The target is the immunity protein Imm1 from Eubacteriales, possibly a single domain of it.

Target sequence: MLVCANNGNFPANDKDELKTALNAACGEIWLGEGTDSYPCMAILCCEDGASINYFESEGGTAYVSIGDKTRHGTIDVNIDGEVYQLSRGQIVPEEKILEIAEAFMNEMKLPECVEWEKI

Starting minibinder: NPPMSRKDLLAVIYAFLNILVDPDSTFGDALEIIDFYASRHGREFLDFLDRVLDLYERRGLYDGFSDDQLRLARDIVAEVRRRRAAVEAAERQ

Modelled complex:
């Protein structure tokens, strides 16, 4: 699997490599078998954790992570000079990020360890 | 029309979130983005954006919006649906 970020592309073929790759990755982070492959996952990091988008196929079904549904409003994040606004309810806690990424790395399908909203 | 890239899909999701929550946004800001993606991806883009806007509504994004923000949101939804209907009509011949 490949961790693609604004500062480079990092191979990840086991949990230790994945952790190293995620720690090295800066900006907008993409997980997949390549730079344009499906399924793929975008990880948008913020202080509270991350918002995660999953894309099943080209032109196909997309998902967004569900975190704490009781959280309202948005949070601004700066990712490589670009400001994104993320819904607070989409944010999964930081400790869940590696678990979700590892599940995706191992099975190359929608991780079941977190809830998803279909777009 | 070529399919949307993964970066295009992500950009559409969050560009419209930014437009909807920023009180200084205008309908022209939204149209610029709609025109850009619709010219390149046609119906695929319009269908995806409609689903994105529906998601934001279902999740209560509009709770606490001003009257101006609500009007903008409705105008964007109406424009996307109008363009979808036009494309569908053209495809039926």

All structures and binding outcomes here come from computer predictions, not from measurements.

## Variant 1: L17R/N18L

With L17R/N18L, predicted affinity is lower. In the binder's first helix, Leu17 packs against target Gln85 and Leu86, while Asn18 hydrogen-bonds to the backbone of target Val83 and Gln85. Arg17 bonds to the Gln85 backbone but leaves Leu86, and Leu18, whose side chain cannot hydrogen-bond, only rests on Val83. Either swap could be responsible, and neither is kept.

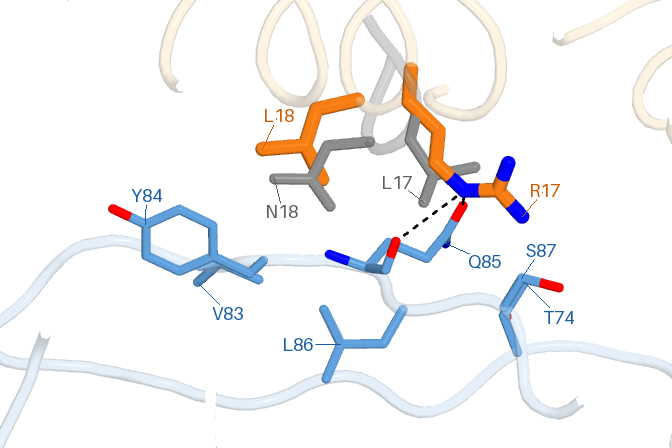
L17R/N18L near target Val83, Gln85 and Leu86, with old side chains in gray, new ones in orange and target residues in blue. Only one of the repeated predictions is pictured each time, with dashes for its possible hydrogen bonds; the text counts only contacts that most of the models share.

## Variant 2: L10Y

L10Y decreases predicted affinity sharply. Binder Leu10, also in the first helix, sits against target Glu28, Trp30, Ala42, Leu44, Asn53 and Phe55. Tyrosine loses Leu44 and Asn53, and binder Tyr14 comes away from Leu44 too. A rigid ring probably fits this largely hydrophobic pocket poorly, so leucine stays.

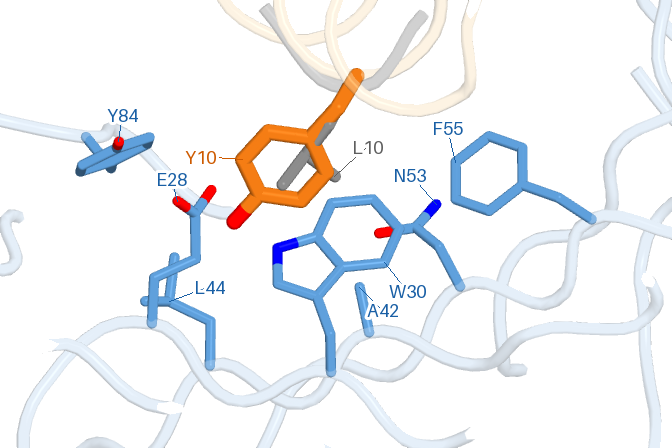
L10Y among target Trp30, Ala42, Leu44, Asn53 and Phe55.

## Variant 3: L17Y

Predicted affinity is essentially unchanged by L17Y. The binder's new ring keeps target Gln85 and exchanges Leu86 for Thr74, apparently an even trade. This site seems to have room for a larger side chain without rewarding bulk. The starting design remains the best design so far.

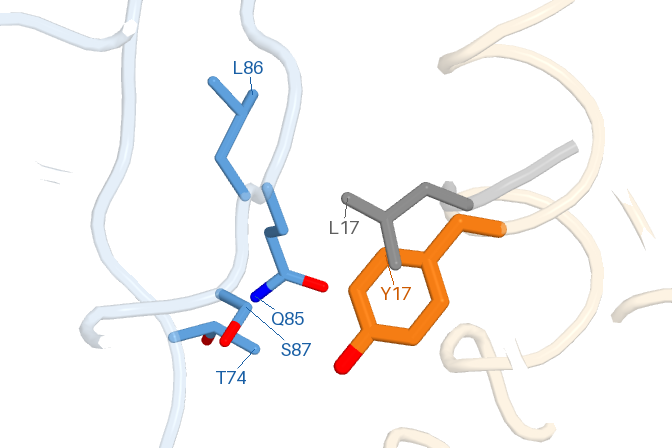
L17Y beside target Thr74, Gln85 and Leu86.

## Variant 4: R6W

R6W is computed to be unfavorable. Near the beginning of the first helix, binder Arg6 lies on target Trp30, Thr35 and Cys40 and hydrogen-bonds to the backbone of Gly34 and Thr35. Tryptophan spreads further, reaching target Cys4, Asp36 and Ser37, but binder Leu10 loses target Asn53 and Phe55. The bulky ring may gain its contacts at the expense of the neighboring pocket, and it is dropped.

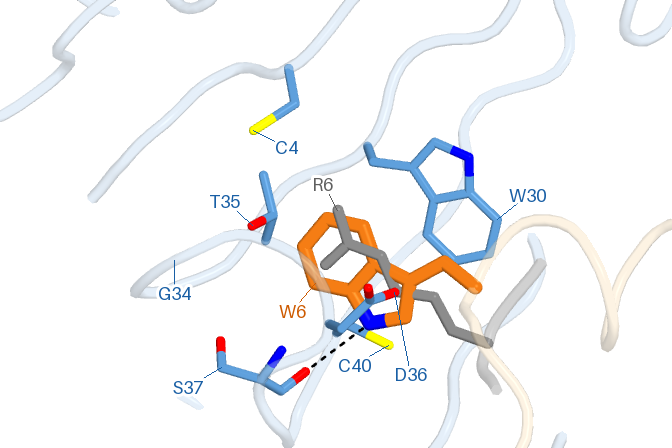
R6W with target Cys4, Trp30, Asp36, Ser37 and Cys40.

## Variant 5: R6L

Predicted affinity also decreases with R6L. Leucine packs against target Trp30, Asp36, Tyr38, Cys40 and Phe55 but gives up arginine's hydrogen bonds. Other contacts shift, with binder Leu10 leaving target Glu28 and binder Val21 leaving target Gln85. No single change clearly explains the decline, and Arg6 is retained.

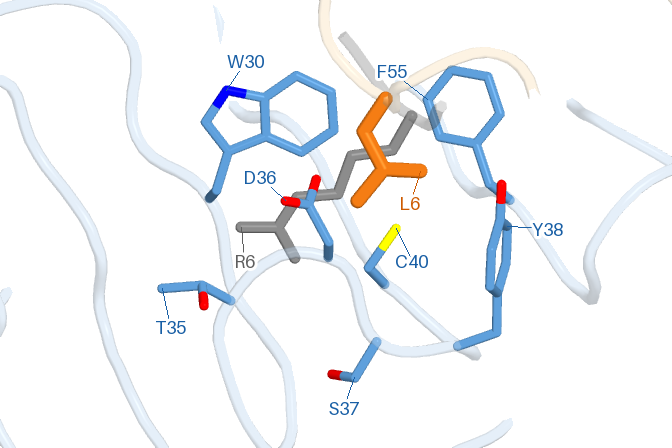
R6L next to target Trp30, Asp36, Tyr38, Cys40 and Phe55.

## Variant 6: R6K/L9I

For R6K/L9I, predicted affinity is much lower. Both swaps look conservative: lysine keeps the charge of binder Arg6, and isoleucine is an isomer of binder Leu9, which touches target Phe55. Yet the complex can no longer be modelled with confidence, so there are no reliable new contacts to interpret. The pair is discarded.

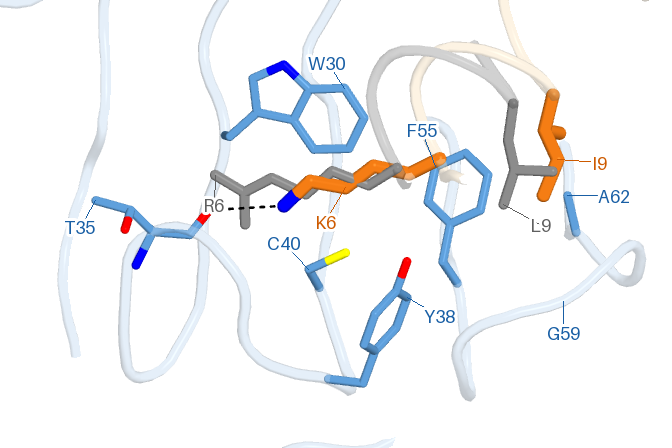
R6K/L9I with target Trp30, Tyr38, Cys40 and Phe55.

## Variant 7: L55F

L55F increases predicted affinity. In the binder's third helix, Leu55 packs against target Glu117 and Ile119, at the end of the target chain. Phenylalanine keeps both and reaches Val64, suggesting that the ring covers hydrophobic surface that leucine leaves open. Binder Leu9 and Phe48 also settle against target Gly60, although Phe48 leaves Ile119. This becomes the best design so far.

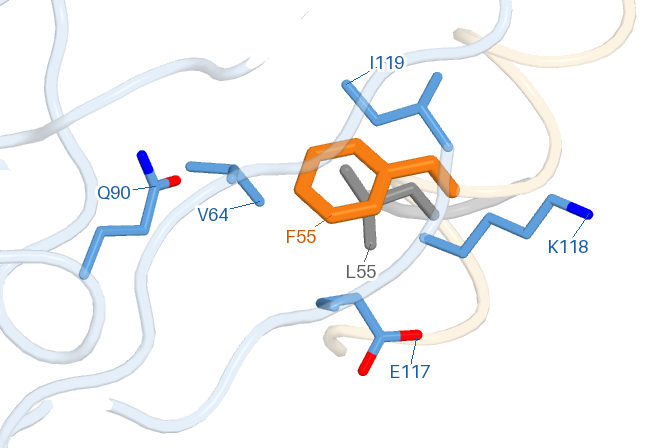
L55F against target Val64, Glu117 and Ile119.

## Variant 8: L17K

Adding L17K is computed to be favorable. Binder Leu17 by now touches only target Gln85, whereas lysine hydrogen-bonds to the Gln85 backbone and to Ser87. Its flexible chain and amino tip seem well matched to this polar strand edge. Arg17 also reached the Gln85 backbone, but it missed Ser87 and came with a second swap. Lys17 is carried forward with Phe55.

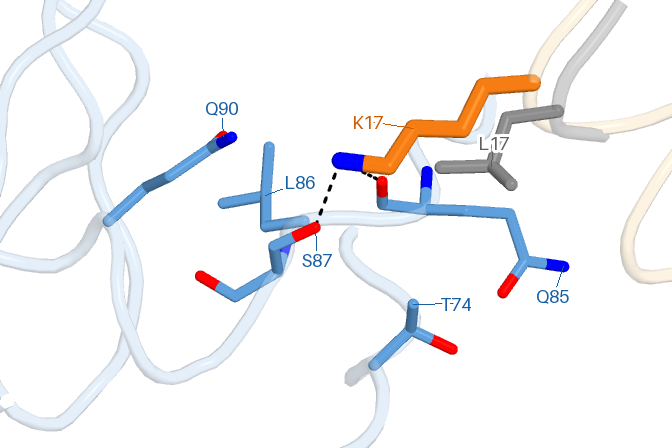
L17K alongside target Gln85 and Ser87.

## Variant 9: K7R

K7R leaves predicted affinity about level. Binder Lys7, in the first helix, lies against target Trp30, and arginine instead forms a salt bridge with Glu28. Charge pairs on a protein surface often gain little because water competes for both partners, which may apply here. Lysine stays.

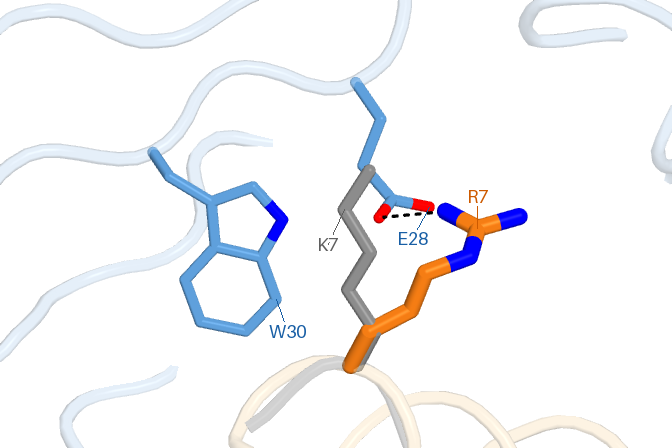
K7R near target Glu28 and Trp30.

## Variant 10: V21A

V21A makes no clear difference to predicted affinity. Binder Val21, far along the first helix, only grazes target Gln85, and alanine does the same. With so little contact to begin with, trimming the side chain presumably costs little. The swap is not adopted.

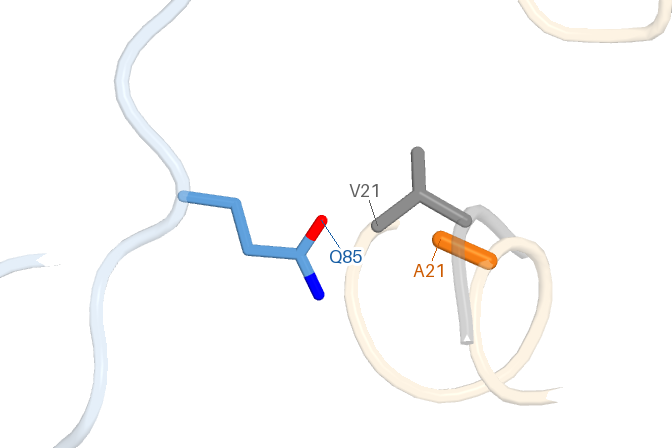
V21A opposite target Gln85.

## Variant 11: L10N/F48L

Predicted affinity decreases steeply with L10N/F48L. Binder Asn10 keeps target Trp30 and Phe55 and hydrogen-bonds to Asn53, but loses Glu28, Ala42 and Leu44. In the third helix, binder Phe48 had rested on target Gly60, while Leu48 finds no lasting partner. A short polar group in the hydrophobic pocket is a plausible cause, though the two effects cannot be separated. Both swaps are dropped.

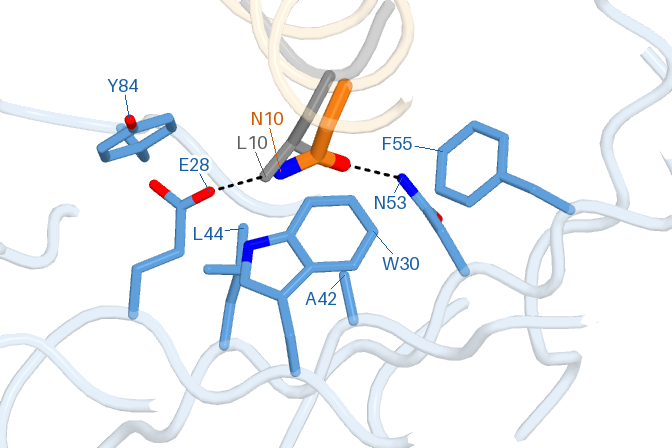
L10N among target Trp30, Ala42, Leu44, Asn53 and Phe55.

## Variant 12: F55N

F55N is computed to be strongly unfavorable. The binder's Phe55 spans target Val64, Glu117, Lys118 and Ile119. Asparagine still touches Ile119 and hydrogen-bonds to Glu117, but loses the other two. The order of phenylalanine, then leucine, then asparagine suggests that hydrophobic coverage matters more here than a hydrogen bond. Phenylalanine remains.

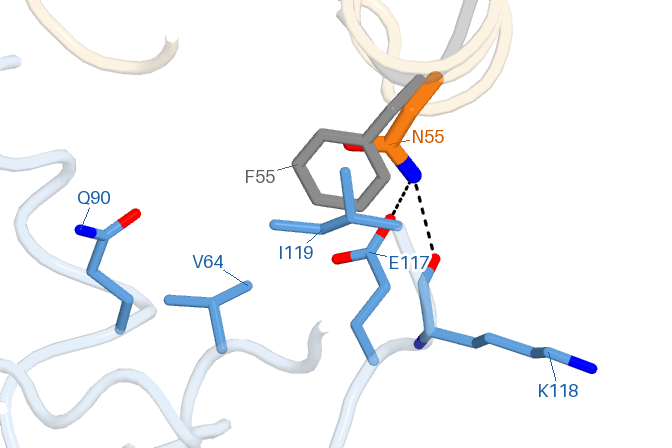
F55N by target Val64, Glu117, Lys118 and Ile119.

## Variant 13: R6P/V21L

With R6P/V21L, predicted affinity is higher. Binder Pro6 gives up arginine's bonds to target Gly34 and Thr35 and nestles against Trp30, Asp36, Tyr38 and Cys40, while the backbone of binder Met4 gains a hydrogen bond to Tyr38. Binder Leu21 packs against target Gln85, which valine hardly reached.

Leucine at position 6 touched much the same residues and fared worse, so any benefit from proline may lie in its compact, rigid ring, which suits the first turn of a helix. Neither swap is tested alone, so the credit is unassigned. Both enter the best design so far.

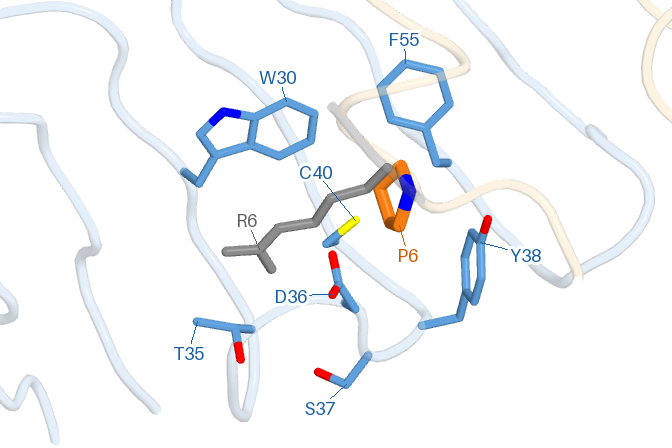
R6P against target Trp30, Asp36, Tyr38 and Cys40.

## Variant 14: K7E

Predicted affinity holds roughly steady with K7E. Like lysine, the binder's glutamate lies on target Trp30, although it brings a negative charge close to target Asp36. Together with K7R, this suggests that charge matters little at position 7. Lysine is kept.

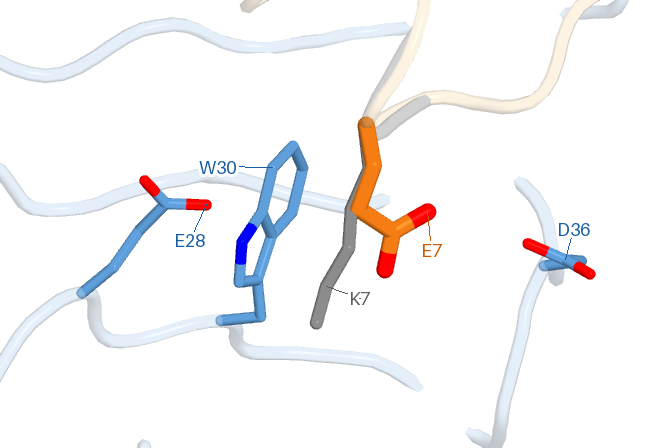
K7E near target Glu28, Trp30 and Asp36.

## Variant 15: L9I

L9I alone lowers predicted affinity. Binder Leu9 now contacts target Tyr38, Phe55 and Gly60, and isoleucine retains only Phe55. Binder Leu10 also loses target Ala42, and binder Ile13 loses target Phe55. Branching closer to the backbone probably spoils the fit, which may have contributed to the R6K/L9I result too. Leu9 stays.

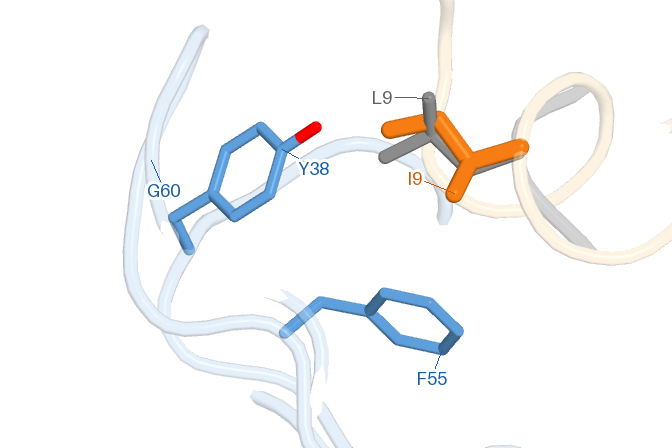
L9I beside target Tyr38, Phe55 and Gly60.

## Variant 16: N18Y

N18Y is computed to be about neutral. Binder Asn18 hydrogen-bonds to target Gln85 and the Val83 backbone, whereas tyrosine simply packs on Gln85. Ring packing apparently makes up for those bonds, so their loss alone may not explain the L17R/N18L result. Asparagine is retained.

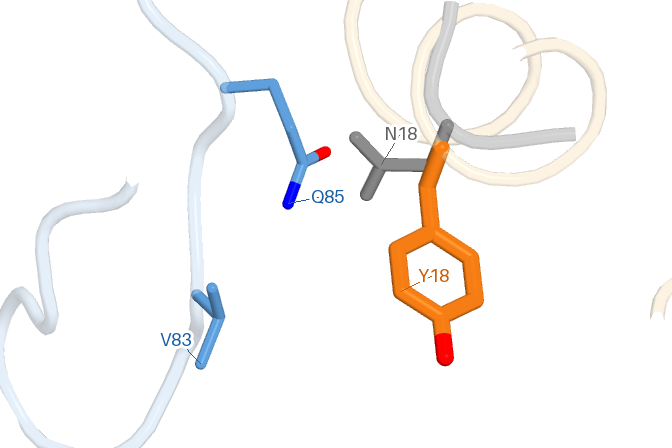
N18Y next to target Val83 and Gln85.

## Variant 17: L10M/R59I

Predicted affinity is much the same with L10M/R59I. Binder Met10 reproduces leucine's pocket contacts, as a flexible hydrophobic chain often can. In the third helix, Ile59 loses arginine's salt bridge to target Glu117 and only brushes Gln90. Binder Arg58 pairs with Glu117 instead, perhaps compensating. Neither swap is carried forward.

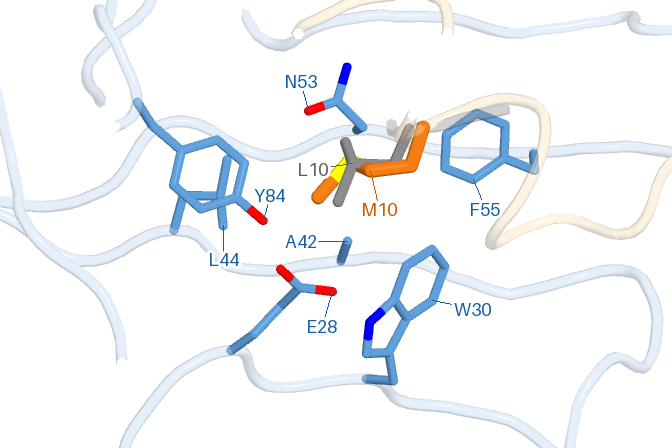
L10M among target Glu28, Trp30, Ala42, Leu44, Asn53 and Phe55.

## The resulting design

The best design overall is variant 13, which carries R6P/L17K/V21L/L55F. Its interface is modelled with confidence, and its predicted affinity is much higher than that of the starting design.

Final sequence: NPPMSPKDLLAVIYAFKNILLDPDSTFGDALEIIDFYASRHGREFLDFLDRVLDFYERRGLYDGFSDDQLRLARDIVAEVRRRRAAVEAAERQ

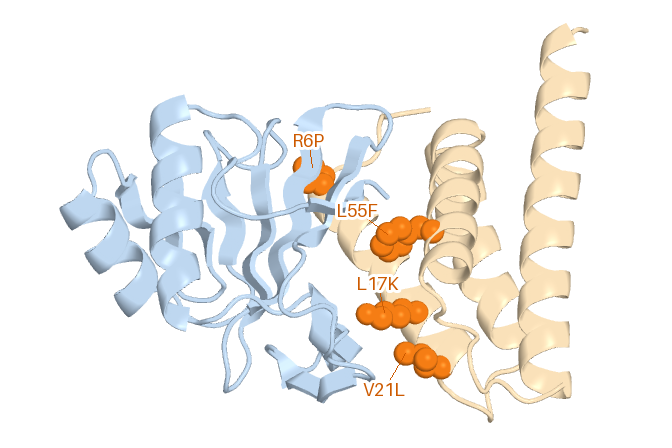
The final complex, with the target in pale blue, the binder in pale orange and the side chains that differ from the start as orange spheres.

## What the target wants

The predictions favor a first helix anchored by well-fitting hydrophobic side chains. Binder position 10 suits leucine, and probably methionine, in the pocket around target Trp30, Ala42, Leu44 and Phe55. Position 9 prefers leucine to isoleucine. Binder Ile13 and Tyr14 extend this packing but are never varied. In the third helix, position 55 does best with phenylalanine across target Val64, Glu117 and Ile119.

Around these anchors, the predictions favor lysine at binder position 17, bonding to target Gln85 and Ser87, and the combination of Pro6 and Leu21. Positions 7 and 18 tolerate the single swaps tried, as does position 21.

The computed outcomes argue against tyrosine at position 10, tryptophan or leucine at 6, isoleucine at 9 and asparagine at 55. Asparagine at 10 is also suspect, though it is tested only in a pair. At the anchors, a new hydrogen bond does not appear to repay the loss of close hydrophobic packing.